Minibinder design review for Microcystin-dependent protein

The target was the bacterial Microcystin-dependent protein.

Target sequence: MEPFIGQIMLVGFNFAPRGWMTCEGQLLPISQYTALFSLLGTTYGGDGRTTFALPDMRGRAAIGMGHGPGLSSYTWGQKGGVENVTLNTLQIPNHSHNLNASPNAGTSATPNGNFIAKHQVTIERGNTVDGDSFTPDGTGVSPMNPASISSVGGNQSHENRQPYLASNYIIALVGIFPSRN

Starting binder sequence: MSEAEIRRRAERAERRLFRALKAAGWSDDEAREFVAEKMDYARRHGYSDEEAIALLNGIAREIEEMIFNQ

Backbone model:
């Protein structure tokens, strides 16, 4: 079966057979590939006077152009997407962490490895008093020193790609000239 | 070359491309529109008359060759 000129095909071998070329964004002279140029124009690149480009499918997934219901619109030759993503603080779910405390009386003056605990002070032998250090009243609250809660996360990028298997896209340079009707 | 001679050559190139498209199975209206589109492309990109004629003849020649080799 003879292909349409400009037909793109996915093949399992790593070369383009006679009459085809790999889809690697090559610039082609208009004077030698004039019919193909009349179909592609400069959609994929080139100066449109002496050269035009083939599509570059390397590292790209193909999608249909146009506007599918409920989806975005895609113009012919549009490129998009990114291979890697680095999230920022606006891109993670809203979340918080609890600050836990003990209901028991404090036993240490050192914060390392301990909980905030009930404040008790011995003022003389046999006489211990409680400090009222906590309130359920939320009016007028303000944040403590932000360094009191350590940060984590390295802001590293991660791969933004579905599982893939690379094969070979080729485009027909010769064949049946397609009609629009 | 005279303006009239260039115009006649352009008209021949347009007719050649139209006939090649018809031979490739295009309807009259679509073939006419395609020829007009390529002439508009040439105009918008500053083609000389010679360059536009060469473009149309190049397209037509390649279509004719594809049909002959079918």
């Amino acid at each position: 079966m003879e292909p349409f000129i400009g037909q793109i095909m996915l093949v399992g071998f790593n070369f383009a057979p006679r009459g085809w070329m790999t889809c690697e964004g090559q610039l082609l002279p208009i004077s030698q590939y004039t019919a193909l140029f009349s179909l592609l124009g400069t959609t994929y690149g080139g100066d449109g006077r002496t050269t035009f480009a083939l599509p570059d499918m390397r590292g790209r997934a193909a999608i249909g152009m146009g506007h599918g219901p409920g989806l975005s619109s895609y113009t012919w030759g549009q490129k998009g997407g990114v291979e890697n993503v680095t999230l920022n603080t606006l891109q993670i779910p809203n979340h918080s962490h609890n600050l836990n405390a003990s209901p028991n009386a404090g036993t240490s003056a050192t914060p390392n490895g301990n909980f905030i605990a009930k404040h008790q002070v011995t003022i003389e032998r046999g006489n211990t008093v409680d400090g009222d250090s906590f309130t359920p009243d939320g009016t007028g609250v303000s944040p403590m020193n932000p360094a009191s809660i350590s940060s984590v996360g390295g802001n590293q990028s991660h791969e933004n790609r579905q599982p893939y298997l690379a094969s070979n896209y080729i485009i027909a340079l010769v064949g049946i000239f397609p009609s629009r009707n | 070359m005279s303006e009239a001679e260039i115009r006649r050559r352009a008209e021949r190139a347009e007719r050649r491309l139209f006939r090649a498209l018809k031979a490739a199975g295009w309807s009259d209206d679509e073939a006419r529109e395609f020829v007009a589109e390529k002439m508009d492309y040439a105009r918008r990109h500053g083609y000389s008359d010679e360059e536009a004629i060469a473009l149309l003849n190049g397209i037509a020649r390649e279509i004719e060759e594809m049909i002959f080799n079918q």

All structures were computed, and effects on binding were judged from a model's scoring of the interface rather than measured.

The first design changed the binder's alanine 24 to leucine and glutamate 62 to aspartate, and was predicted to weaken binding. Leu24 rested against target Phe177, which alanine had only grazed. In helix 3, the shorter Asp62 kept hydrogen bonds to the backbone of target Thr34 and Ala35, but lost the bond to the Thr34 side chain and the packing against Tyr33 and Thr34. Binder Trp26 also lost its hydrogen bond to target Pro178. The starting sequence remained the reference.

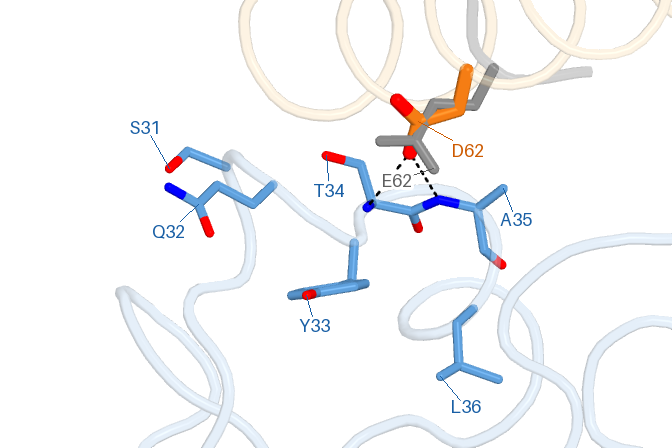
Glutamate 62 to aspartate beside target Tyr33, Thr34 and Ala35, with the old side chain gray, the new one orange and target residues blue. These views use one predicted model apiece and draw its polar contacts as dashes; the text follows the consensus of the predictions, so the two can differ.

Replacing glutamate 30 with aspartate, histidine 45 with phenylalanine, leucine 55 with valine and isoleucine 59 with threonine gave a design expected to be a much weaker binder. It could not be placed reliably on the target. In the reference, Leu55 lay against target Phe37, and Ile59 against target Thr34 and Ser38. Smaller or more polar side chains may have covered that helix poorly, though no single replacement could be blamed.

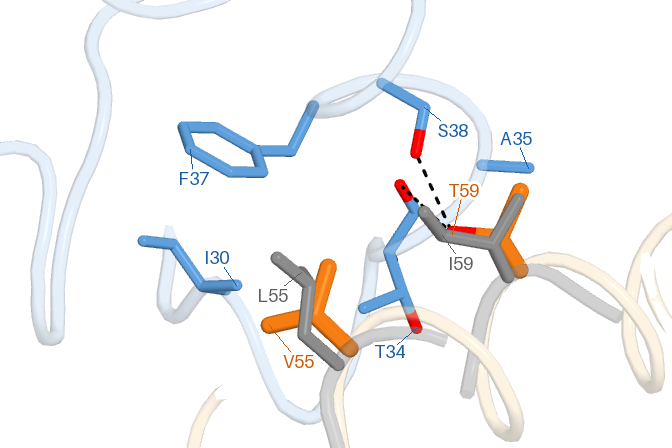
Isoleucine 59 to threonine and leucine 55 to valine, near target Thr34, Phe37 and Ser38.

The next design, tyrosine 47 to arginine with glutamate 62 to arginine, was far inferior by the score, and its position on the target was uncertain. Loop residue Tyr47 had hydrogen-bonded to the backbone of target Gly48 and leaned on Arg49, where another positive charge would probably be repelled. Arginine at 62 also could not accept hydrogen bonds as glutamate does.

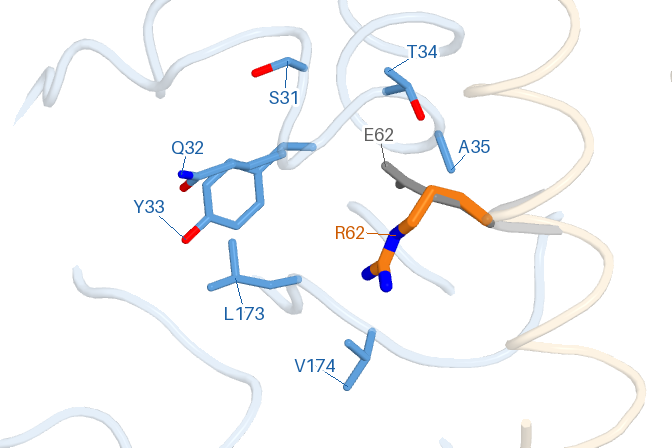
Glutamate 62 to arginine, near target Tyr33, Thr34 and Ala35.

Together, phenylalanine 34 to proline, histidine 45 to lysine, glycine 58 to leucine and arginine 61 to histidine were predicted to weaken binding sharply. No dependable complex emerged. Proline removed a ring that had touched target Ser38 and Arg180, and may have bent helix 2. Leucine could also have crowded target Thr34, which binder Gly58 had just brushed.

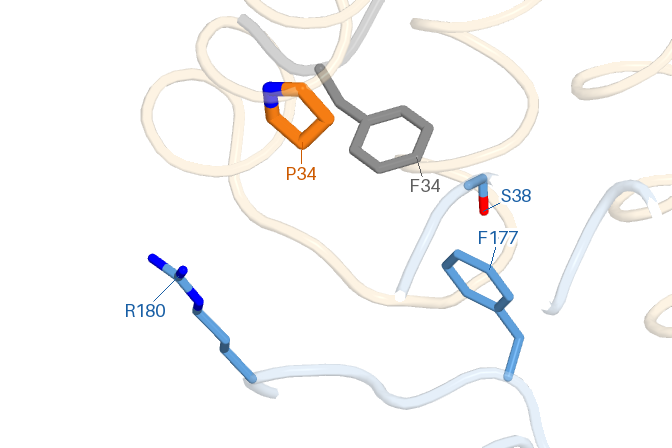
Phenylalanine 34 to proline, near target Ser38, Phe177 and Arg180.

With glutamate 30 changed to leucine and histidine 45 to lysine, the design was expected to be a stronger binder. Leu30, in helix 2, gave up a salt bridge to target Arg180 and settled against Asn181. Lys45 kept the main-chain hydrogen bond to target Arg49, added one to the backbone of Asp47, and lay along Gly48 and Arg49. These gains apparently outweighed both the lost bridge and a new closeness between the like charges of binder Lys38 and target Arg180. This design became the reference.

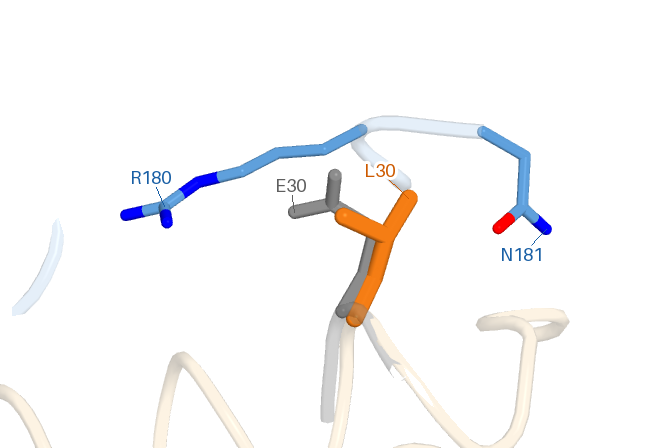
Glutamate 30 to leucine, beside target Arg180 and Asn181.

Changing leucine 21 to isoleucine and glutamate 51 to isoleucine was predicted to weaken binding greatly, and left the binding arrangement unresolved. Leu21 in helix 1 had met target Phe177, a fit that branching nearer the backbone might disturb. Isoleucine at 51 could not form the glutamate's salt bridge to target Arg49.

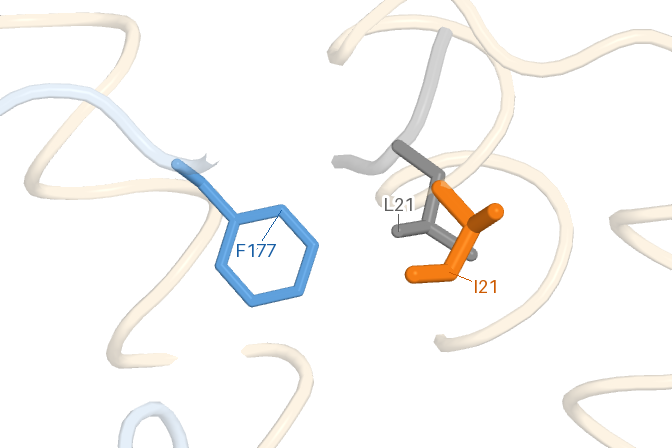
Leucine 21 to isoleucine, beside target Phe177.

A design carrying glutamate 37 to arginine and tyrosine 47 to aspartate was expected to be a far weaker binder. The model found no convincing placement. The first replacement turned the salt-bridge partner of target Arg180 into a like charge. The second offered target Arg49 an opposite charge but removed the ring that had rested on it.

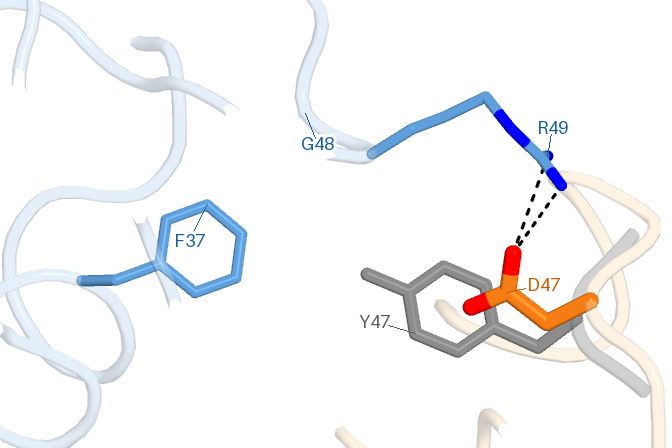
Tyrosine 47 to aspartate, near target Phe37, Gly48 and Arg49.

The pairing of lysine 38 to histidine with isoleucine 63 to phenylalanine scored as markedly inferior, with no trustworthy docking. Lys38 had reached from helix 2 to hydrogen-bond with the backbone of target Ser38, which a shorter histidine might not manage. A ring at 63 may have been too bulky where isoleucine had met target Phe177.

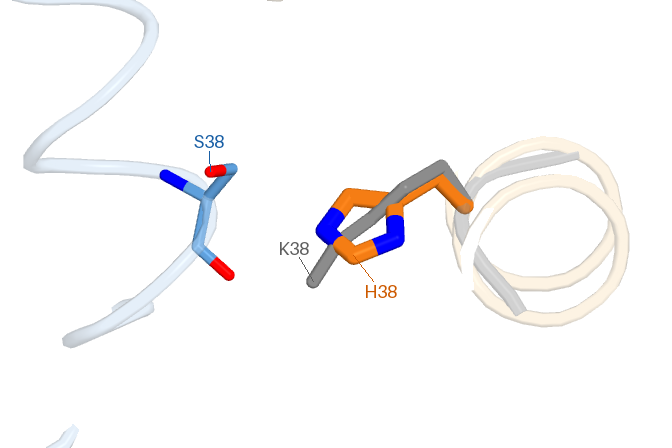
Lysine 38 to histidine beside target Ser38, with the variant overlaid on the earlier design's pose.

Replacing tryptophan 26 with tyrosine and lysine 45 with tyrosine was predicted to strengthen binding. In the binder's first loop, Tyr26 retained the hydrogen bond to the backbone of target Pro178 and contact with Phe177 and Ser179, but no longer packed against Pro178 or Arg180. Tyr45 still touched target Gly48 and bonded to Arg49 through its main chain, while losing the bond to Asp47. Binder Tyr41 gained packing on target Gly48, and binder Lys38 was no longer close to target Arg180. Those indirect shifts may have helped, since the replaced residues themselves lost contacts. Both tyrosines entered the reference.

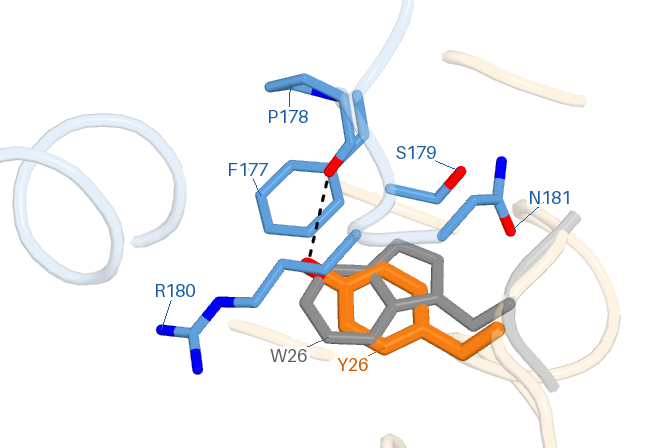
Tryptophan 26 to tyrosine, beside target Phe177, Pro178, Ser179 and Arg180.

The following design combined leucine 17 to phenylalanine, tyrosine 26 to tryptophan, aspartate 40 to arginine and phenylalanine 68 to alanine, and was superior by the score. The larger Trp26 again spanned target Phe177 through Arg180 and bonded to the Pro178 backbone. The main chain of binder Gly25 and Ser27 gained hydrogen bonds to target Asn181, and binder Phe34 gained contact with target Arg180. Positions 17, 40 and 68 made no lasting target contact before or after, so tryptophan was the plausible contributor, though it was not tested alone. All four were carried into the reference.

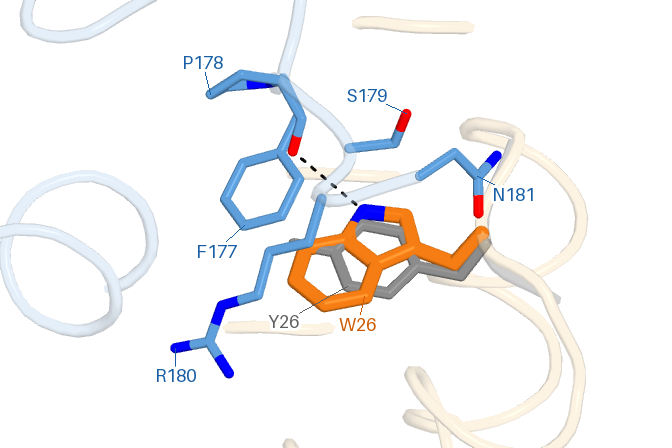
Tyrosine 26 to tryptophan, beside target residues Phe177 through Asn181.

Glutamate 37 to alanine, together with isoleucine 59 to valine, was predicted to weaken binding substantially. Ala37 lost the salt bridge to target Arg180. Val59 still touched target Thr34 and Ser38, and its main chain gained a hydrogen bond to Thr34. However, binder Phe34 came away from target Phe177 and Arg180, and binder Trp26 from target Pro178, suggesting a looser hold on the target's C-terminal tail.

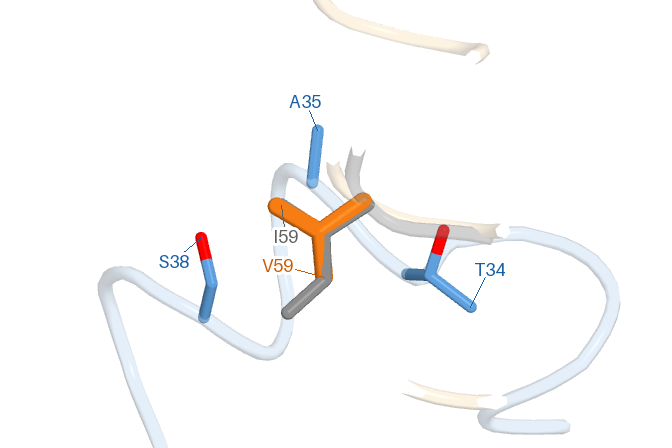
Isoleucine 59 to valine, near target Thr34, Ala35 and Ser38.

When glutamate 37 to alanine was instead paired with leucine 55 to phenylalanine, the design was expected to be a weaker binder than the reference. Phe55 kept contact with target Phe37 and extended to Thr34, but the bridge to target Arg180 was again missing. That shared loss pointed to the value of Glu37 without isolating it.

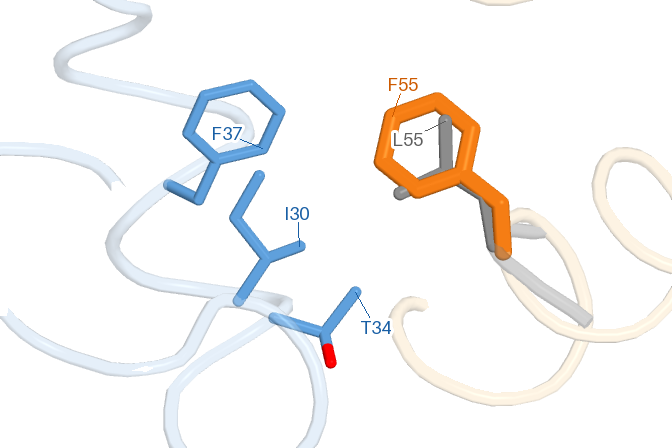
Leucine 55 to phenylalanine, near target Ile30, Thr34 and Phe37.

A design with tryptophan 26 to phenylalanine and tyrosine 41 to methionine was much inferior by the score. Phe26 covered the same target residues but had no donor for the Pro178 backbone, which both tryptophan and tyrosine had supplied. Met41 stayed against target Phe37 but lost the packing and hydrogen bond at Gly48. Hydrophobic contact alone seemed insufficient at one or both positions.

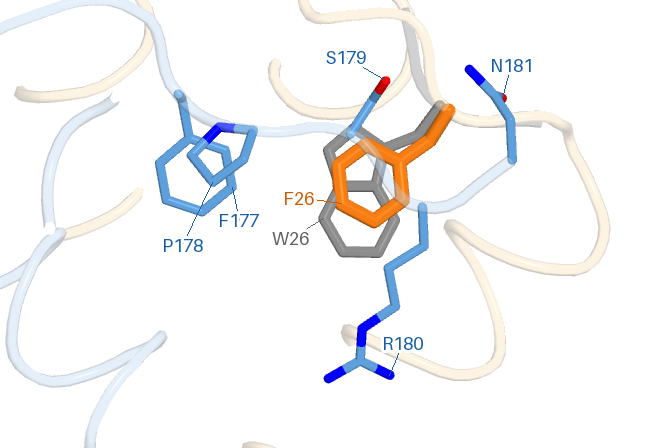
Tryptophan 26 to phenylalanine, beside target Phe177, Pro178, Ser179 and Arg180.

Converting phenylalanine 34 to tyrosine and glutamate 51 to tyrosine was predicted to weaken binding severely, leaving no well-defined complex. The added hydroxyl may have fitted poorly where Phe34 sat among target Ser38, Phe177 and Arg180. Like isoleucine earlier, tyrosine at 51 removed the charge that paired with target Arg49.

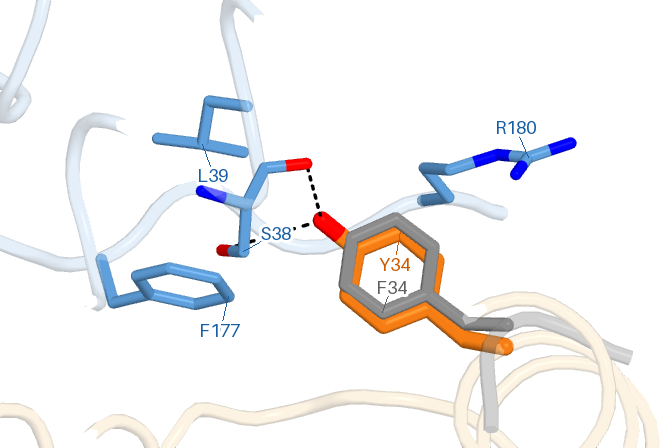
Phenylalanine 34 to tyrosine, near target Ser38, Phe177 and Arg180.

Changing lysine 38 to phenylalanine and leucine 55 to lysine produced a design expected to be a much weaker binder. Its placement was again unreliable. Phenylalanine could not donate the hydrogen bond to target Ser38, and lysine brought an ill-suited charge to the nonpolar contact with target Phe37.

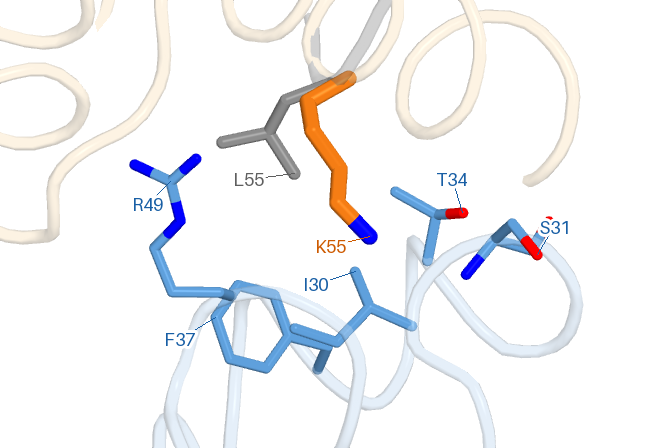
Leucine 55 to lysine near target Thr34, Phe37 and Arg49, with the variant overlaid on the earlier design's pose.

The best design overall was the reference that restored Trp26. It differed from the start by Phe17, Leu30, Arg40, Tyr45 and Ala68, had a confidently modelled interface, and was expected to be a much stronger binder.

Final binder sequence: MSEAEIRRRAERAERRFFRALKAAGWSDDLAREFVAEKMRYARRYGYSDEEAIALLNGIAREIEEMIANQ

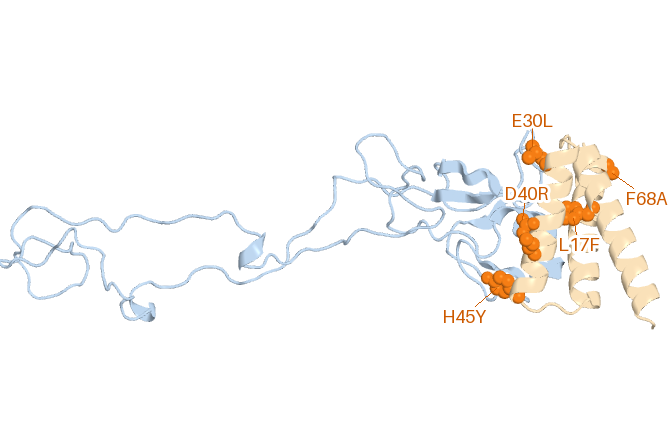
The final complex, with the target pale blue, the binder pale orange and side chains that differ from the start as orange spheres.

The predictions favored a binder that held three parts of the target, although every design changed several residues and individual preferences remained inferences. Along the target's tail, from Phe177 to Asn181, they favored an aromatic hydrogen-bond donor at binder position 26, probably best tryptophan, with nonpolar Leu21, Leu30, Phe34 and Ile63 nearby and Glu37 pairing with target Arg180. Along the target helix around Thr34 to Ser38, they favored hydrophobic Leu55 and Ile59, with the long polar side chains of Lys38 and Glu62 reaching the target backbone. At target Gly48 and Arg49, they favored binder tyrosines at 41, 45 and 47 and an acid at 51. The changes to avoid were removing the acids at 37 or 51, stripping hydrogen-bond donors from 26, 38 or 41, shortening 59 or 62, and introducing a charge at 55 or a proline in helix 2.